# Changing a nanobody against a PqqD family protein

The target was a PqqD family protein from Candidatus Competibacteraceae.

Target sequence: MPANSLSFRLCADVRYRQIADEGIVLRQQAGEVLVLNEVGARVVALLDEGLAPPGIVARLAAEFDADPGRLAIDVAGFVAELRAAGVIEEEACS

Starting nanobody, numbered sequentially along the chain: QVQLQESGGGLVQAGDSLRLSCAASGRIFSDYGMGWFRQAPGKEREFVAASDGNNFYADSVKGRFTISRNNAKNTVYLQMNSLKPEDTAVYYCVAWRVRDDDSSEPEIPDSYWGQGTQVTVSS

Computed backbone of the complex, before any changes:
Amino acid sequence: MPANSLSFRLCADVRYRQIADEGIVLRQQAGEVLVLNEVGARVVALLDEGLAPPGIVARLAAEFDADPGRLAIDVAGFVAELRAAGVIEEEACS
Amino acid sequence: QVQLQESGGGLVQAGDSLRLSCAASGRIFSDYGMGWFRQAPGKEREFVAASDGNNFYADSVKGRFTISRNNAKNTVYLQMNSLKPEDTAVYYCVAWRVRDDDSSEPEIPDSYWGQGTQVTVSS
Repeated sequence: MPANSLSFRLCADVRYRQIADEGIVLRQQAGEVLVLNEVGARVVALLDEGLAPPGIVARLAAEFDADPGRLAIDVAGFVAELRAAGVIEEEACS
Repeated sequence: QVQLQESGGGLVQAGDSLRLSCAASGRIFSDYGMGWFRQAPGKEREFVAASDGNNFYADSVKGRFTISRNNAKNTVYLQMNSLKPEDTAVYYCVAWRVRDDDSSEPEIPDSYWGQGTQVTVSS
């Protein structure tokens, strides 16, 4: 089955800050802070730029010299984690 | 699991200095980043300073606050000079892993937070 919407955005109560190579995500409503490694921070930055997961995978494969097939699995899992943690939400196009 | 304990908070007057300490109980490795966040009542928690091999500061504290660490004691310090009433907050220590060798996976590595120490700056 093809995917419906692939766009995501940061939830409105989330603040993101890059510190060196890491990312720090503040969830204001929960009072929760998450630290992202370098690759995770890059995923969030690309989501915030408006890239869908396939485009994110292509960028990461080039930037980190990594296998695109493995990255697709890892990125999909990471996006699901961010969504479950209330960091990102789907943006429906109409 | 690592536990972090802040100390050194208190009530001071504007212009005074304080030094906060954050000691780890448990295992902290030299490749951890450590840092400080703060939260005033009714406000968002905000970044203050971090050290992960380089030192970083929020614009509001640059030139006044200095982060340092003693790896032998698993302790990070925040030297706070020229304190202002707007620095009044609970200060939280945080630790996280800085880098994962050969990792190309996006991750949310474990991070550890202290319970906070109150700093109150009267005018």

Every structure and every effect on binding described here was predicted by computer, not measured.

## Trial 1: E105W and E107G

Two CDR3 glutamates became tryptophan and glycine. Their original contacts were unknown, because the starting design, the first incumbent, could not be placed reliably on the target. Predicted binding was reduced. The variant's placement was just as uncertain, leaving no contacts to explain the loss.

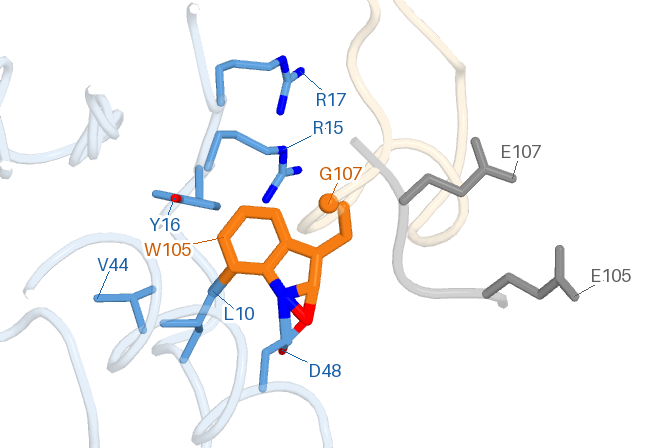
E105W and E107G, with the old binder overlaid on the new pose near target R15, Y16 and R17; old side chains are gray, new ones orange and target residues blue. These views use one predicted model apiece and draw its polar contacts as dashes; the discussion ignores those that don't recur across predictions.

## Trial 2: F56Y, P106D, E107Q and P109E

F56 in CDR2 gained a hydroxyl, while CDR3 exchanged two prolines for acids and E107 for its amide. None had an established target partner. Together the changes reduced predicted binding, and the pose stayed unresolved. Removing prolines can loosen a loop, which may have contributed.

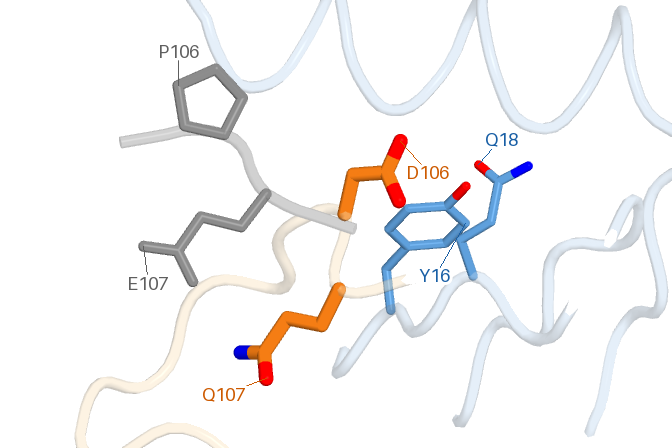
P106D and E107Q near target Y16 and Q18, with the old binder overlaid on the new pose.

## Trial 3: V98I and E105D

These conservative CDR3 changes enlarged a hydrophobic side chain and shortened an acidic one, neither with known contacts. Predicted binding was reduced relative to the incumbent. No dependable complex emerged to show why.

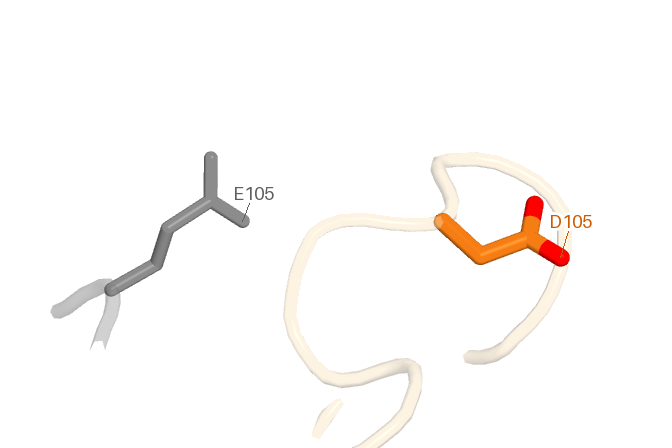
E105D, with the old binder overlaid on the new pose and no target residue close enough to draw.

## Trial 4: D52I, W96K, S103W and E107H

D52 in CDR2 became hydrophobic, and CDR3 lost one tryptophan to lysine, gained another and took a histidine. What the old residues touched was uncertain. The result was reduced predicted binding. The variant found no convincing position, and the changes could not be judged separately.

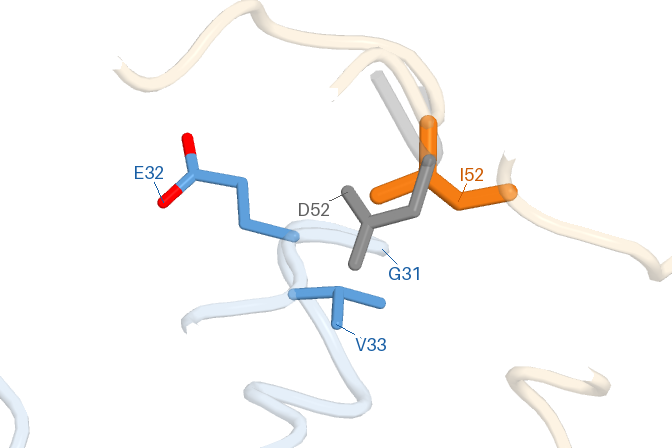
D52I near target G31, E32 and V33, with the old binder overlaid on the new pose.

## Trial 5: E105W and P106T

Tryptophan at binder position 105 was now paired with threonine in place of the neighbouring proline. Neither old residue had a defined place on the target. Predicted binding was reduced, again without a trustworthy interface to interpret.

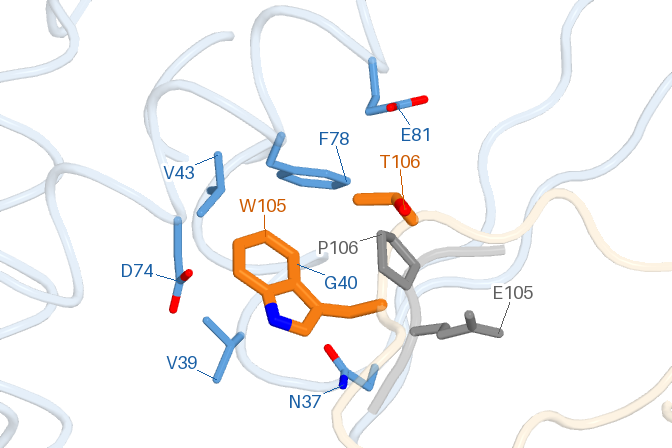
E105W and P106T near target N37, V39, D74 and F78, with the old binder overlaid on the new pose.

## Trial 6: E105W, P106L, E107R and P109D

This set replaced two glutamates and two prolines in CDR3, all without assigned contacts. It reduced predicted binding and left the docking in doubt. Every variant carrying W105 had lost, but always alongside other changes, so tryptophan alone could not be blamed.

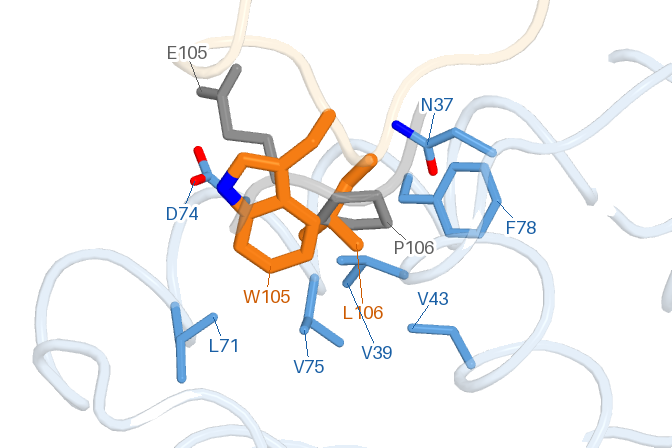
E105W and P106L with target N37, V39, V43, D74 and F78.

## Trial 7: F56Y and S103R

Tyrosine in CDR2 was combined with a new positive charge in CDR3. The partners of binder F56 and S103 were unknown. With this pair, predicted binding was reduced, and the model was too uncertain to supply a reason.

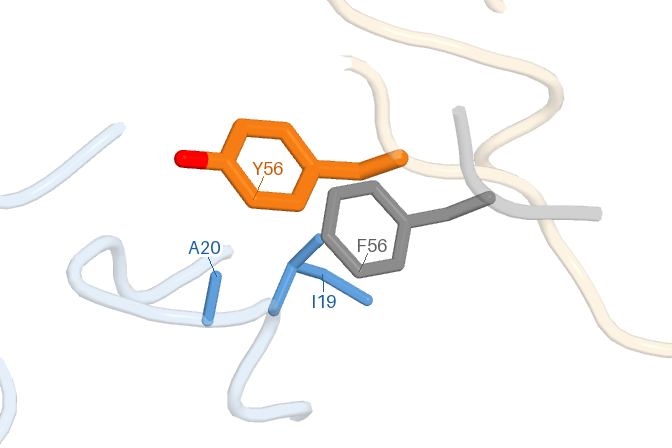
F56Y beside target I19 and A20.

## Trial 8: E105Q and P106I

In CDR3, E105 lost its charge and P106 gave up its ring for a branched side chain. Neither had been reliably located against the target. Predicted binding came out reduced. No credible pose appeared, and the starting design remained the incumbent.

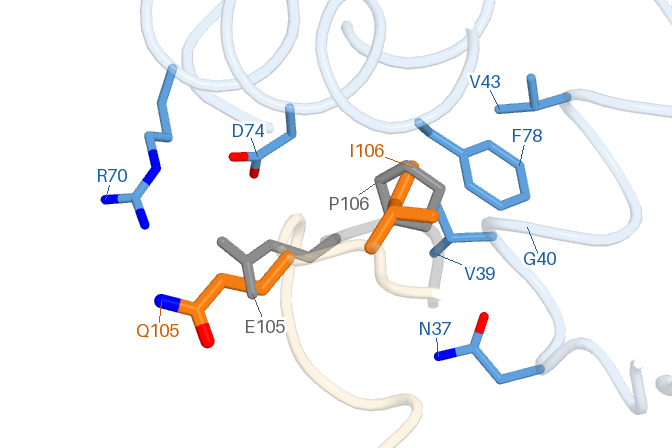
E105Q and P106I with target N37, V39, V43, D74 and F78.

## Trial 9: D52N and E107R

An aspartate in CDR2 became its neutral amide, and a glutamate in CDR3 became arginine. Neither acid had known contacts. Predicted binding improved, and both changes entered the incumbent.

The nanobody now had a well-defined pose. Its N52 hydrogen-bonded to target E22, while R107 used its backbone to hydrogen-bond with target N37, including a main-chain pairing. Removing negative charge plausibly eased the approach to a site bearing E22 and D74. Arginine made no salt bridge, however, and had also appeared in the losing trial 6, so the credit belonged to the pair.

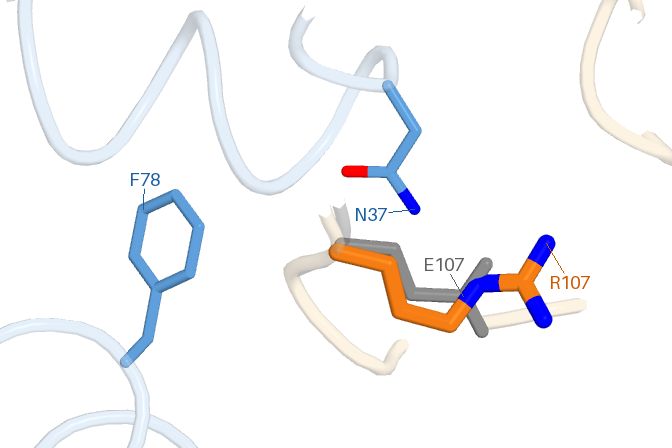
E107R with target N37 and F78.

## Trial 10: E105K and P109I

Both changes lay in CDR3. E105 hydrogen-bonded through its backbone to target N37 and rested against target D74, putting two negative charges together. P109 touched target L36. Predicted binding improved greatly, and the pair was carried forward.

K105 kept both contacts without the like-charge pairing. I109 formed a main-chain hydrogen bond with target V35 and lay against V35, L36 and N37. Proline lacks a backbone NH, so replacing it probably helped the loop pair with this target strand. Binder S111 also reached V35, while binder F37 lost target V33 and binder I108 lost L36 and F78. Charge relief and strand pairing were both plausible causes, and the trial did not separate them.

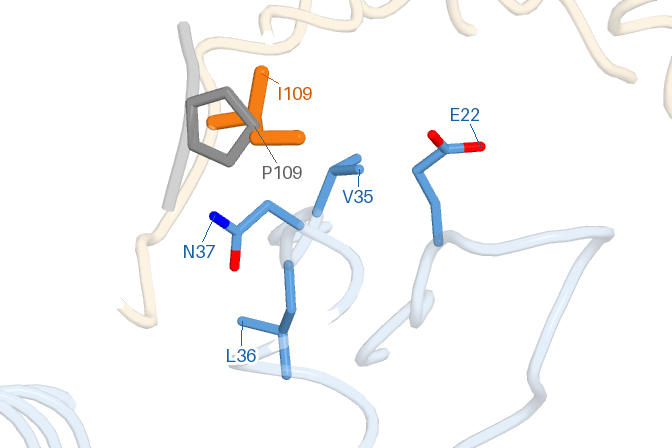
P109I with target E22, V35, L36 and N37.

## Trial 11: N52D and S111P

N52 in CDR2, hydrogen-bonded to target E22, returned to aspartate. S111 in CDR3, which touched target V35, became proline. Predicted binding was sharply reduced.

D52 lost the hydrogen bond and put a like charge near E22. P111 contacted target V33 and V35, but binder I109 no longer touched L36. In this background, the lost bond, repulsion or disturbed strand packing could each have mattered.

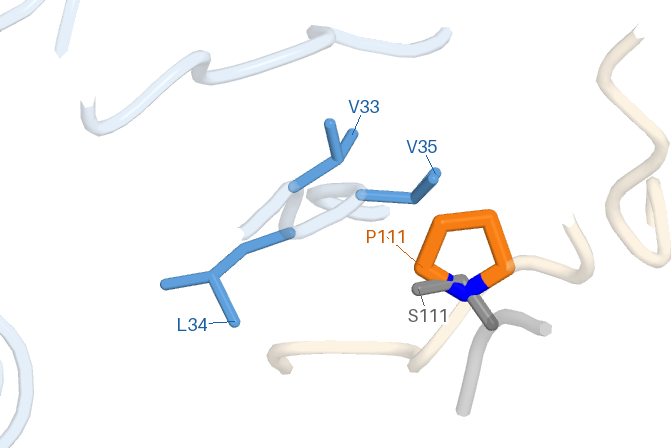
S111P with target V33, L34 and V35.

## Trial 12: G33A

A methyl group was added to G33 in CDR1, a residue with no consistent target contact. This single change improved predicted binding and was kept.

A33 made no lasting contact either. Indeed, binder N52 lost its hydrogen bond to target E22, and binder V98 lost its contact with the same residue. The contacts did not explain the gain. Alanine restricts the backbone more than glycine and may have steadied the nanobody itself.

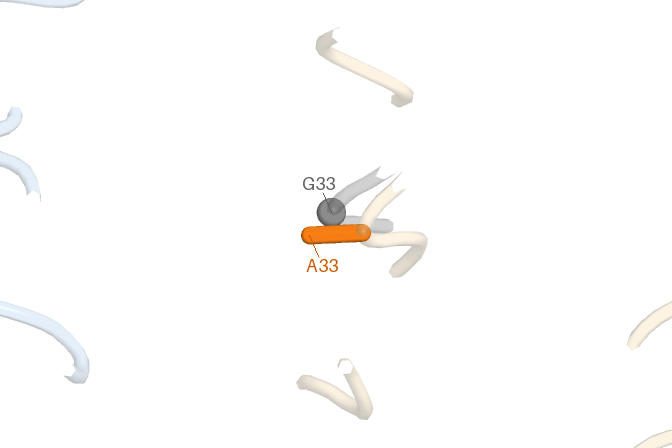
G33A, with no target residue close enough to draw.

## Trial 13: F56Y, P106S, I108V and I109V

F56 in CDR2 covered target I19 and A20. In CDR3, P106 nestled against the target's helical V39, V43, D74 and F78, while I108 met L34, L36, E81 and L82. I109 lay along target V35 and L36, pairing its backbone with V35. The four changes greatly reduced predicted binding.

The variant could no longer be docked with confidence. Two changes added hydroxyls at largely nonpolar contacts, and two trimmed hydrophobic side chains. Their combined cost was probably poorer packing, though no one position was shown to be responsible.

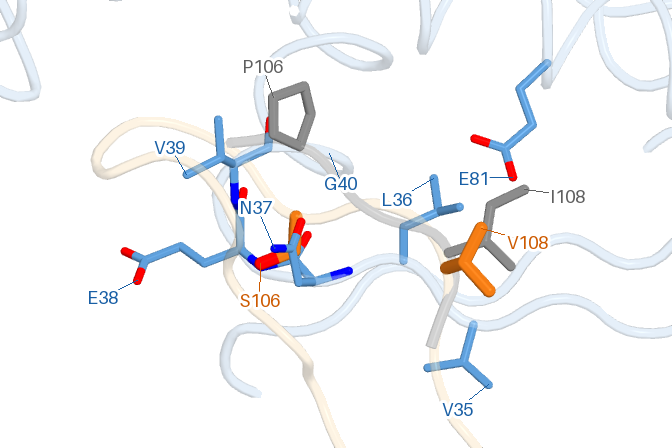
P106S and I108V, overlaid on the incumbent's pose near target L36, N37, V39 and E81.

## Trial 14: K105Q and S111D

In CDR3, K105 rested against target D74 and hydrogen-bonded through its backbone to N37, while S111 touched target V35. Replacing them with glutamine and aspartate brought a large reduction in predicted binding.

Both new residues kept those contacts, although binder W96 lost a hydrogen bond to target E22. Charge offered a likely explanation: a positive group had disappeared beside D74, and an acid now sat against hydrophobic V35. Similar contacts can conceal quite different chemistry.

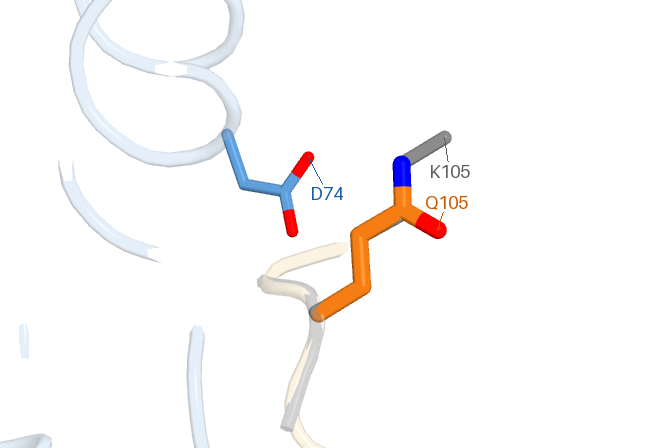
K105Q beside target D74.

## Trial 15: I108Y and I109F

Two CDR3 isoleucines became aromatic. I108 had contacted target L34, L36, E81 and L82, and I109 had paired with V35 while touching V35 and L36. Predicted binding was strongly reduced.

Y108 retained L34 and L36 but lost the helical E81 and L82. F109 kept the backbone bond and V35 contact, exchanging L36 for N37. Elsewhere, binder W96 lost its packing against target I19 and E22, and S111 lost V35. New contacts from binder F37, R45 and V98 evidently did not compensate. The rings probably fitted this surface less well than branched aliphatic side chains.

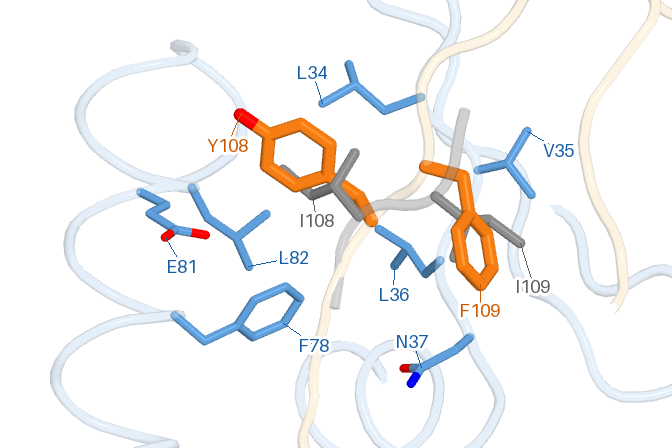
I108Y and I109F with target L34, V35, L36, E81 and L82.

## Trial 16: N52D, N54G, D110P and S111P

In CDR2, N52 only grazed target A20, and N54 had no regular partner. In CDR3, D110 also lacked one, while S111 touched target V35. Predicted binding improved, and all four changes joined the incumbent.

D52 settled against A20 despite the nearby like charge of target E22. P111 kept V35, and G54 and P110 made no persistent contacts. Binder F37 and V98 regained target V33 and E22, respectively, while binder R45 lost a hydrogen bond to Q28 and W96 lost its packing against I19 and E22.

N52D and S111P had lost heavily in trial 11, so their effect apparently depended on context. This time A33 was present, and N52 had no hydrogen bond left to surrender. Glycine may also have eased the CDR2 turn, and adjacent prolines may have stiffened CDR3, but neither effect was isolated.

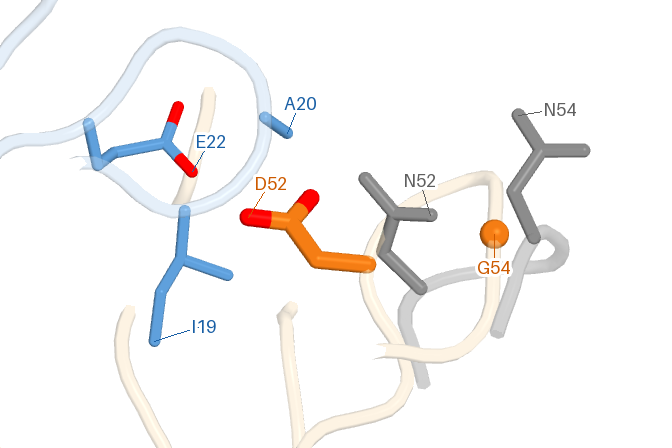
N52D and N54G with target I19, A20 and E22.

## Trial 17: K105R and I109R

Two CDR3 residues became arginine. K105 touched target D74 and made a backbone hydrogen bond to N37. I109 paired with target V35 and lay against V35, L36 and N37. Predicted binding was reduced, so the incumbent stood.

R105 preserved the lysine's contacts. R109 kept the backbone bond but lost the packing, while binder I108 gained target L36 and P111 gained V33. The likelier cost was at position 109, where a long charged side chain seemed a poor substitute for isoleucine, although K105R was not tested alone.

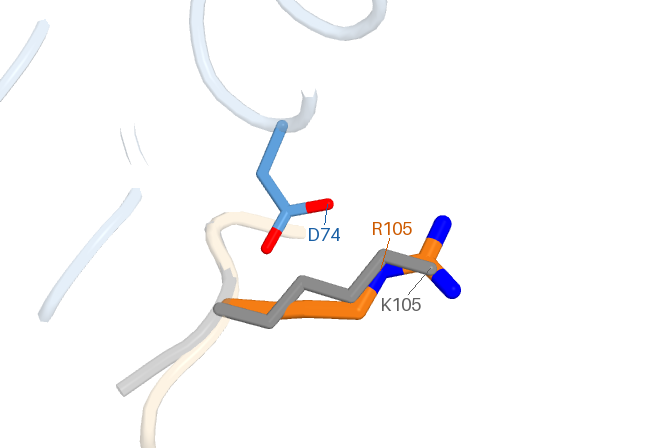
K105R beside target D74.

## The final design

The best design came from trial 16. It carried G33A, N54G, E105K, E107R, P109I, D110P and S111P, with position 52 back at its original aspartate. Its predicted binding was greatly improved over the start, and its interface was modelled with confidence.

Final sequence: QVQLQESGGGLVQAGDSLRLSCAASGRIFSDYAMGWFRQAPGKEREFVAASDGGNFYADSVKGRFTISRNNAKNTVYLQMNSLKPEDTAVYYCVAWRVRDDDSSKPRIIPPYWGQGTQVTVSS

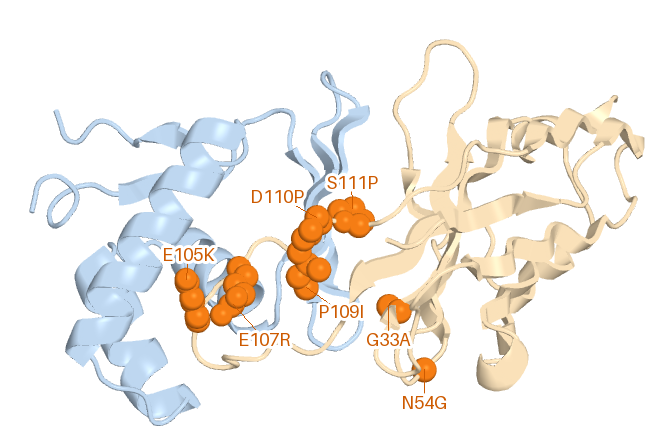
The whole final complex, with the target pale blue, the binder pale orange and side chains differing from the start shown as orange spheres.

## What the target wants from a binder

The predictions favored a CDR3 running along target V35 to N37, held by backbone hydrogen bonds from binder positions 105, 107 and 109. They favored lysine at 105 beside target D74, proline at 106 against the helical patch around V39, V43 and F78, and arginine at 107 in its final setting. Isoleucine suited both 108, against L34 and L82, and 109, along V35 and L36, where a backbone NH was also available.

Around this core, binder F47 and F56 covered target I19, while F37, W96 and W113 supplied aromatic contacts across target I24, V33 and V35. Of these, only F56 and W96 were ever varied. Alanine at binder position 33 was the only individually demonstrated gain in predicted binding. Prolines at 110 and 111 were favored as part of a set with D52 and G54.

The predictions argued against acids at binder positions 105 and 111, a polar residue at 106, smaller or aromatic side chains at 108 and 109, and arginine at 109. Because these came from combined changes, they are best treated as leads to test singly. Like charges were not always prohibitive: the final design still held D52 near target E22 and D102 near target D74.